# Nanobody substitutions against an archaeal HEPN domain-containing protein

The target is a HEPN domain-containing protein from Archaea.

Target sequence: MRDVSEYLVFVERARRAEKAFKILWKNGLYEDALSRGYYAIIHLCFAILIKNDLTIPKTHAGLIAKLWQCRKDLKLDEKTIKSISRIQSLRESSDYGVVPTITEDDLKVVEEVIRNLKEVLGC

Starting nanobody, numbered sequentially: EVQLVESGGGLVQAGESLRLSCAASGSISSILAMGWYRQPPGKQREGVAAITISDLIGYAESVKGRFAISKANAKNTVYLQMNSLRPEDTAVYYCKVVTDYGNYWGQGTQVTVSS

Predicted starting complex, target first:
């Protein structure tokens, strides 16, 4: 691992965001929960890339493409990557004020993705 | 602003030990991680060890089993215990603090390991 500090910082930021995600979800703030959950997901993905000596893409679309390209080496299943893409699309729609209602099931997908990424990292 | 004070470097023989200290002061409430980097002569600076506020620890492969990082939260201080030192561990060692607002570096301390 080229930069142990950078890896650990991404993991730490993801942990803080996941904590916020759970609090917001519990309090019925579903759009905000989605936002924090997505932030946690992105930082876990960055940690996975750094752990495998890969560069971090500059864009979220670039991140998704890199996860697909390196899927087998990163030990990520296809369902997880598809779910990240779905969450990204929901997040972008919310940012532009064209809001589909964020549902309990959407947040359950976020929770499952976080769990799977943490398992891949071994944390 | 975060200020860093490093200590503990020096000249030692191969196989000996040193302990580095780095104390952080100032706007310390936003600290996410503290750690150590080193710059060997004529080479790029490289990560050595880091510890996060939640006690996640990581090491460079070249130092695993020989170096140990720890912290004293009450003092906002990070330590690097360097055992079984080798000539290739010769470098300027830098403390690094990562915050939500940026990274801060110590001035560096020289560690020289003679064969």
């Amino acid at each position: 691992m080229r930069d142990v500090s950078e890896y650990l910082v991404f993991v730490e930021r993801a942990r803080r965001a996941e904590k916020a995600f759970k609090i917001l979800w519990k309090n019925g703030l579903y759009e905000d929960a989605l936002s924090r959950g997505y932030y946690a997901i992105i930082h876990l993905c960055f940690a996975i890339l750094i752990k495998n000596d890969l560069t971090i893409p500059k864009t979220h679309a670039g991140l998704i493409a890199k996860l697909w390209q390196c899927r087998k080496d990163l030990k990520l299943d296809e369902k997880t990557i598809k779910s990240i893409s779905r969450i990204q699309s929901l997040r972008e729609s919310s940012d532009y004020g064209v809001v589909p209602t964020i549902t309990e099931d959407d947040l359950k997908v976020v929770e499952e993705v976080i769990r799977n990424l943490k398992e891949v990292l071994g944390c | 602003e975060v200020q860093l004070v490093e200590s503990g470097g020096g000249l030692v023989q191969a196989g000996e030990s040193l302990r580095l200290s780095c104390a952080a002061s100032g706007s310390i409430s936003s600290i996410l991680a503290m750690g150590w980097y080193r710059q060997p002569p004529g080479k790029q600076r490289e990560g050595v060890a880091a510890i996060t506020i939640s006690d996640l620890i990581g090491y460079a492969e070249s130092v695993k089993g020989r170096f140990a990082i720890s912290k004293a939260n009450a003092k906002n201080t990070v330590y690097l215990q360097m055992n079984s030192l080798r000539p290739e561990d010769t470098a300027v060692y830098y403390c690094k603090v990562v915050t939500d607002y940026g990274n801060y570096w110590g001035q560096g301390t020289q560690v020289t390991v003679s064969s």

All structures and binding outcomes here are computed predictions, and none comes from an experiment.

Mutant 1. L56Y+G58P+Y59H sharply decreases predicted affinity relative to the starting design. In the binder's CDR2, L56 lay against target V11, while G58 and Y59 grazed target V4. The mutant cannot be placed reliably, so its contacts offer no explanation, and the starting design remains the running best.

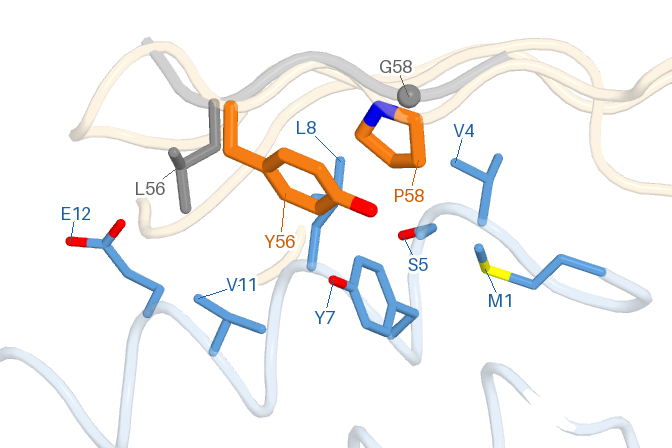
L56Y+G58P overlaid on the earlier pose near target V4, L8 and V11, with old side chains gray, new ones orange and target residues blue. Each close-up shows one of several predicted models, with close polar atoms joined by dashes; the discussion ignores those that don't recur across predictions.

Mutant 2. A33V+G58D+V98I increases predicted affinity and becomes the running best. In CDR1, A33 only brushed target V9, whereas valine meets target S5, L8 and V9. In CDR3, I98 keeps the contact with V9 and adds S5. D58 gains a hydrogen bond to target Y7. Better filling along the target helix and the new polar contact may both help.

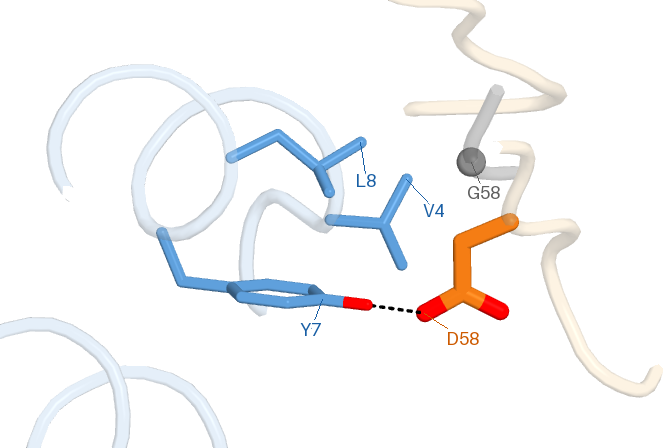
G58D beside target V4, Y7 and L8.

Mutant 3. With T52I+D100Y, the modelled interaction gets much weaker. Binder T52, in CDR2, donated a hydrogen bond to target E12, and D100, in CDR3, formed a salt bridge with target R16. No dependable pose emerges, but isoleucine lacks the hydroxyl and tyrosine lacks the charge, so either loss could matter.

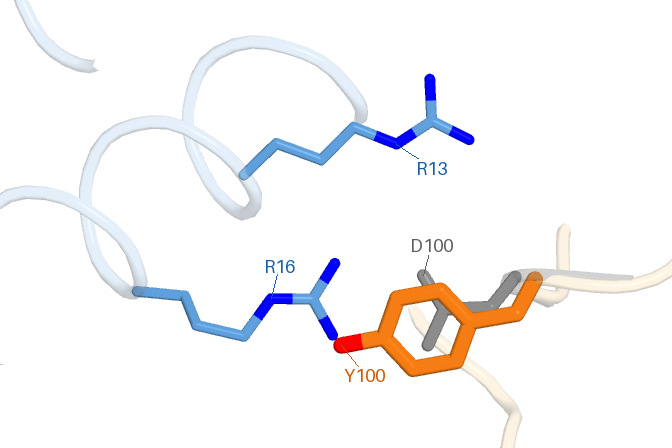
D100Y overlaid on the earlier pose near target R13 and R16.

Mutant 4. Predicted affinity rises with I53T+L56D, the new running best. Binder I53 hardly reached target E12, but threonine hydrogen-bonds to both E12 and R16. D56 trades leucine's contact with target L8 for a salt bridge with R15. The binder backbone also gains hydrogen bonds at I31 and S54. Together these apparently outweigh the loss of D100's bridge to R16 and D56's proximity to the negative E12.

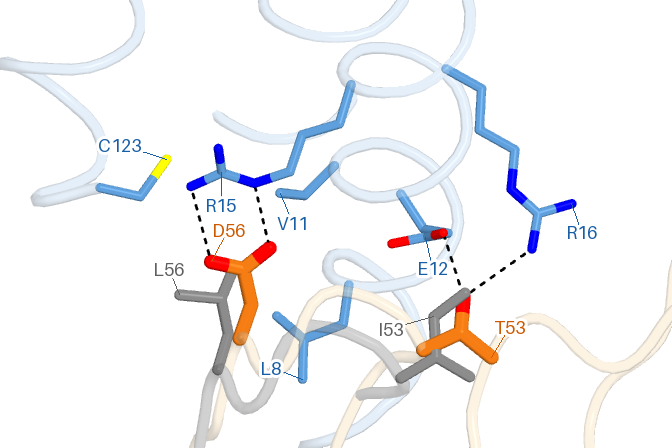
I53T+L56D among target L8, E12, R15 and R16.

Mutant 5. A50L+T52Y is predicted to destabilize the complex severely. Binder A50 sat against target V4 and S5, and T52 against L8 and E12. Larger side chains may crowd this close-fitting stretch of CDR2, although the mutant's placement is too uncertain to show it.

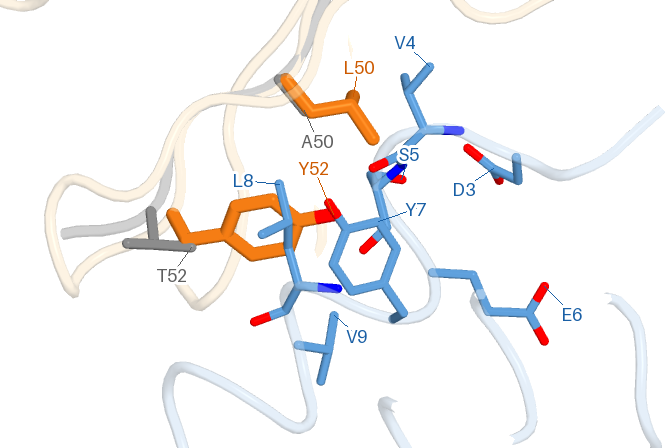
A50L+T52Y overlaid on the earlier pose near target V4, S5 and L8.

Mutant 6. For L32V+S54P, predicted affinity falls steeply and the pose is unresolved. Binder L32 rested on target E12, and S54 held that residue through side-chain and backbone hydrogen bonds. Proline has neither a hydroxyl nor a backbone NH, making it a plausible cause, though valine's shorter reach may contribute.

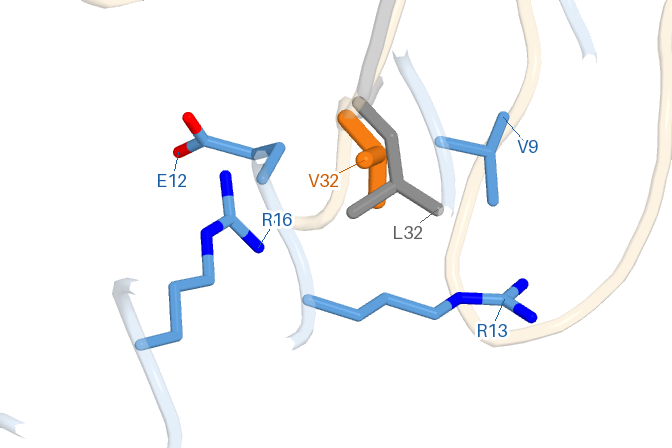
L32V near target E12, R13 and R16.

Mutant 7. D56P+D58Q makes the modelled interaction far weaker. The binder's aspartates formed salt bridges with target R15 and R2, respectively, and both disappear. P56 merely skims target L8 and V11, while Q58 touches Y7 without hydrogen-bonding to it. Binder T52 and the S54 backbone also release E12, suggesting a disturbance across the loop.

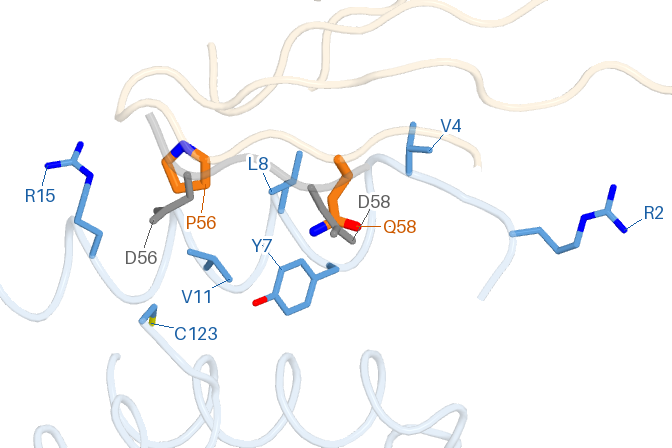
D56P+D58Q near target R2, Y7, L8 and R15.

Mutant 8. T53R+S54K+D56W greatly decreases predicted affinity. The original binder residues engaged target E12, R15 and R16 through hydrogen bonds and a salt bridge. There is no trustworthy new pose, but three bulky side chains, two of them positive, probably suit this arginine-rich patch poorly.

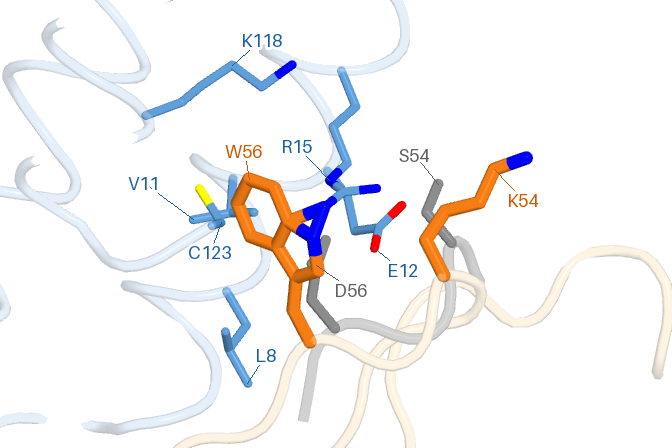
S54K+D56W near target V11, E12 and R15.

Mutant 9. Predicted affinity falls with V33I+T53N. Binder I33 retains valine's contacts with target L8 and V9 and also reaches S5. N53, however, loses threonine's hydrogen bonds to target E12 and R16, and the I31 backbone lets go of R16. These losses seem the likelier cause, even though D100 regains its bridge to R16.

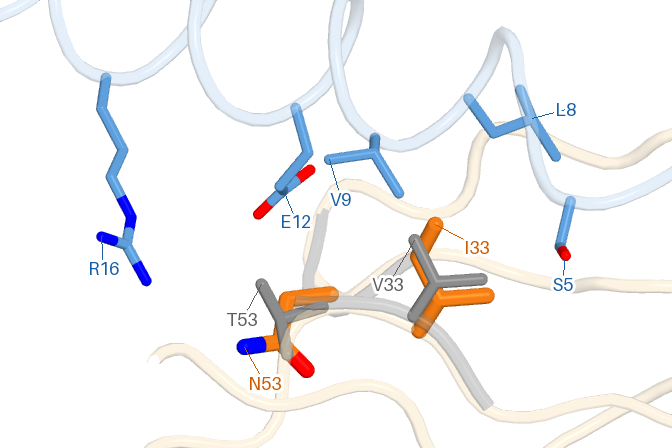
V33I+T53N near target L8, V9, E12 and R16.

Mutant 10. I31V+T53Y is predicted to stabilize the complex and is carried forward as the running best. In CDR1, V31 preserves the backbone hydrogen bond to target R16. Y53 gives up threonine's hydrogen bonds and lies against target E12, while binder D56 adds contact with V11. A closer fit may compensate, but the contacts do not clearly explain the gain.

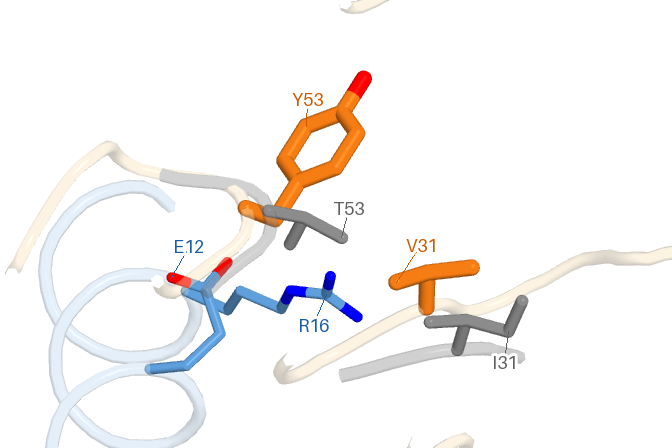
I31V+T53Y beside target E12 and R16.

Mutant 11. The modelled interaction gets much weaker with Y53R+D58S. Binder R53 still touches target E12 but forms no salt bridge with it. S58 hydrogen-bonds to the backbone of target V4, giving up the bridge to R2 and the hydrogen bond to Y7. The links from binder V31 to R16 and D100 to R13 also vanish, perhaps because the added positive charge unsettles those target arginines.

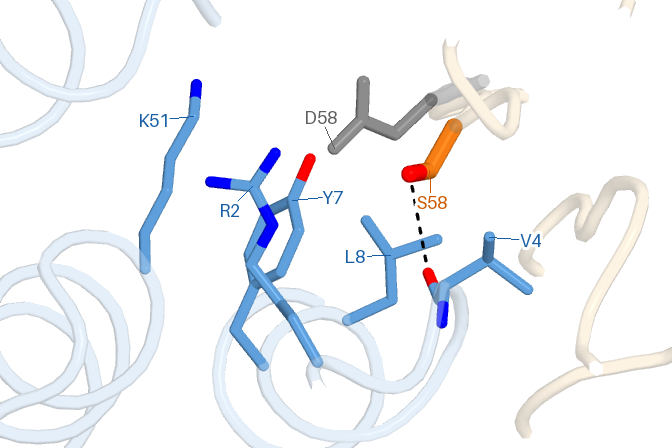
D58S near target R2, V4 and Y7.

Mutant 12. D55G+Y59K leaves predicted affinity about the same, and mutant 10 remains the running best. Binder position 55 has no persistent contact as either residue, and position 59 only grazes target V4 before and after. Both appear peripheral, although binder Y53 loses its contact with E12 and D58 its hydrogen bond to Y7.

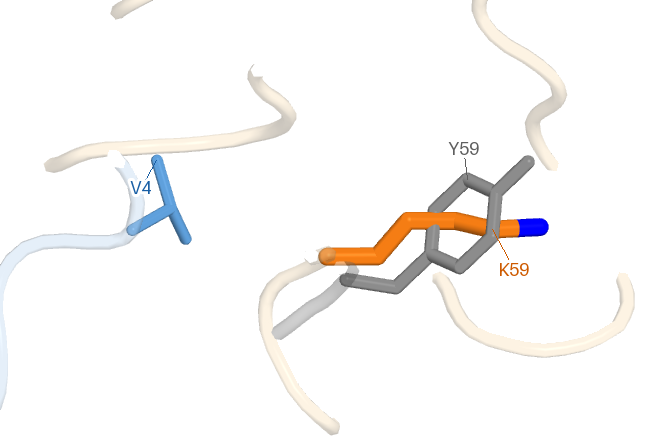
Y59K beside target V4.

Mutant 13. Y53T+D56V+I57P decreases predicted affinity. Binder T53 recovers hydrogen bonds to target E12 and R16, but V56 cannot keep the salt bridge with R15. P57 brushes target L8, where isoleucine had no lasting contact. Although binder S54 now bonds to R15, its backbone and T52 both lose their hold on E12, which may add to the cost.

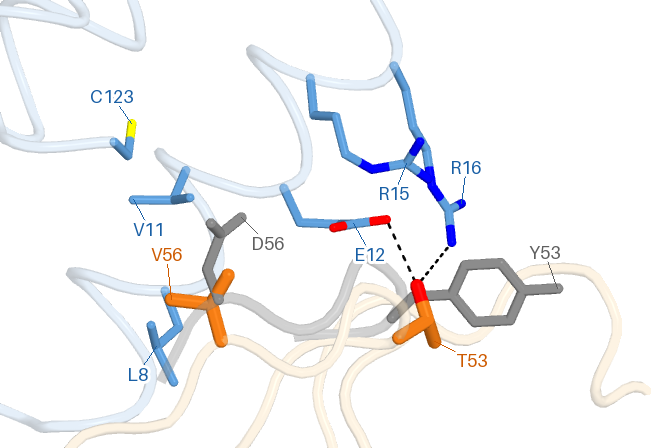
Y53T+D56V among target L8, E12, R15 and R16.

Mutant 14. With D58N+I98T+D100E, predicted affinity is essentially unchanged, so the running best stays. Binder T98 still meets target V9, and E100 preserves the salt bridge with R13. N58 loses the bridge to target R2 and the hydrogen bond to Y7, but stays against Y7 and bonds to the V4 backbone. A negative charge at 58 therefore seems dispensable here.

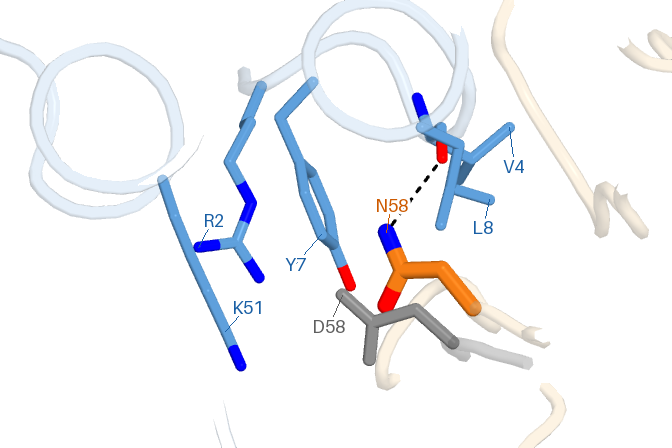
D58N near target R2, V4 and Y7.

Mutant 15. T52V+Y53G+S54I is predicted to destabilize the complex greatly, and no credible pose results. All three original binder residues contacted target E12. Valine is about threonine's size but cannot donate its hydrogen bond, glycine removes the ring, and isoleucine removes serine's hydroxyl. E12 is probably left without suitable partners.

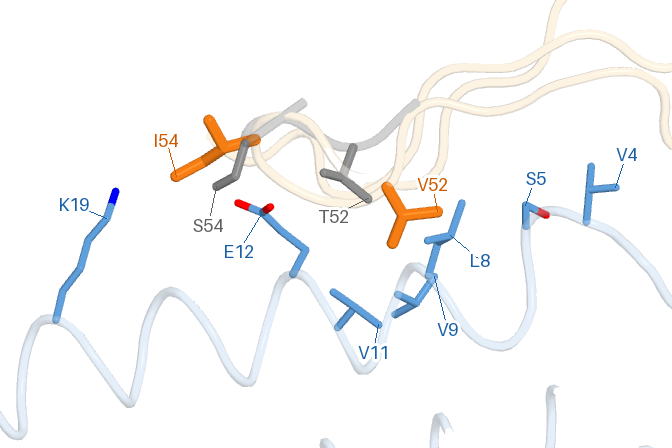
T52V+S54I overlaid on the earlier pose near target L8 and E12.

Mutant 16. Predicted affinity falls sharply for V33A+D58P, whose placement is uncertain. Alanine presumably gives back the space that binder V33 filled against target S5, L8 and V9. Proline cannot reproduce D58's polar contacts with target R2 and Y7, and it may also distort the backbone.

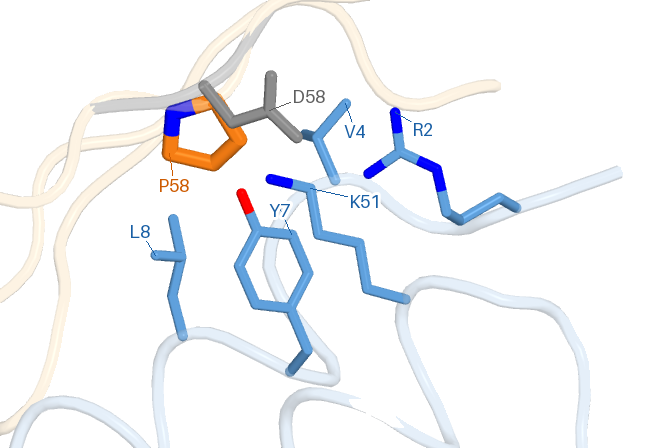
D58P overlaid on the earlier pose near target R2, V4 and Y7.

Mutant 17. V33Y+T52I+D56Q makes the modelled interaction much weaker, with no reliable pose to inspect. Tyrosine may be too large for binder V33's site against target L8 and V9. The other substitutions remove the hydroxyl that bonded to target E12 and the charge that paired with R15, so no single cause stands out.

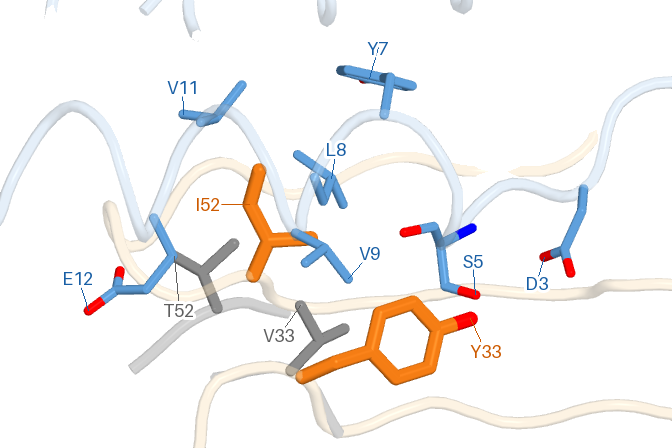
V33Y+T52I overlaid on the earlier pose near target L8, V9 and E12.

Mutant 18. Y53T+D56V lowers predicted affinity, showing that this pair is unfavorable even without the proline of mutant 13. Binder T53 again hydrogen-bonds to target E12 and R16 in place of tyrosine's contact. V56 lies against target L8, V11 and R15 but forms no salt bridge. Losing that bridge, the ring at 53, or both could account for the decrease.

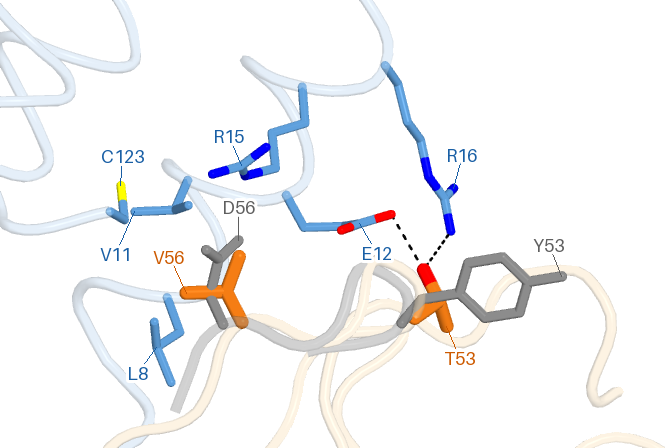
Y53T+D56V near target V11, E12, R15 and R16.

The best design overall is mutant 10, which carries I31V+A33V+I53Y+L56D+G58D+V98I. Its predicted affinity is far higher than that of the starting nanobody, and its interface is modelled with confidence.

Final nanobody: EVQLVESGGGLVQAGESLRLSCAASGSISSVLVMGWYRQPPGKQREGVAAITYSDDIDYAESVKGRFAISKANAKNTVYLQMNSLRPEDTAVYYCKVITDYGNYWGQGTQVTVSS

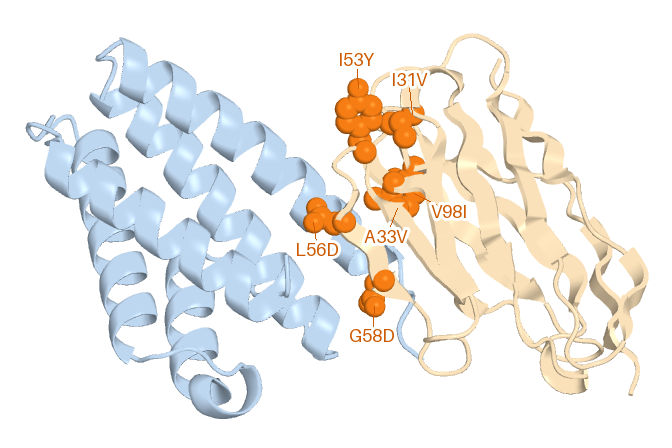
The final complex, with the target pale blue, the binder pale orange and side chains that differ from the start as orange spheres.

The predictions favor a binder that fits closely along the target's first helix and meets its charged residues with polar partners. Against target V4, S5, L8 and V9, they favor compact side chains: alanine at binder position 50, valine at 33, and isoleucine or threonine at 98. Framework Y37 adds hydrogen bonds to target D3 and S5.

Around target E12, they favor hydroxyls at binder 52 and 54, flanked by L32 and Y53. The target's arginines are well served by aspartate at 56 for R15, either acidic residue at 100 for R13, and the backbone at 31 for R16. Position 58 suits aspartate or asparagine beside target Y7, while 55 and 59 appear tolerant.

Because substitutions always came in groups, the cautions are inferences. The predictions disfavor replacing T52 or S54, adding bulk at 33 or 50, placing arginine at 53, and introducing proline at 54 or 56 through 58.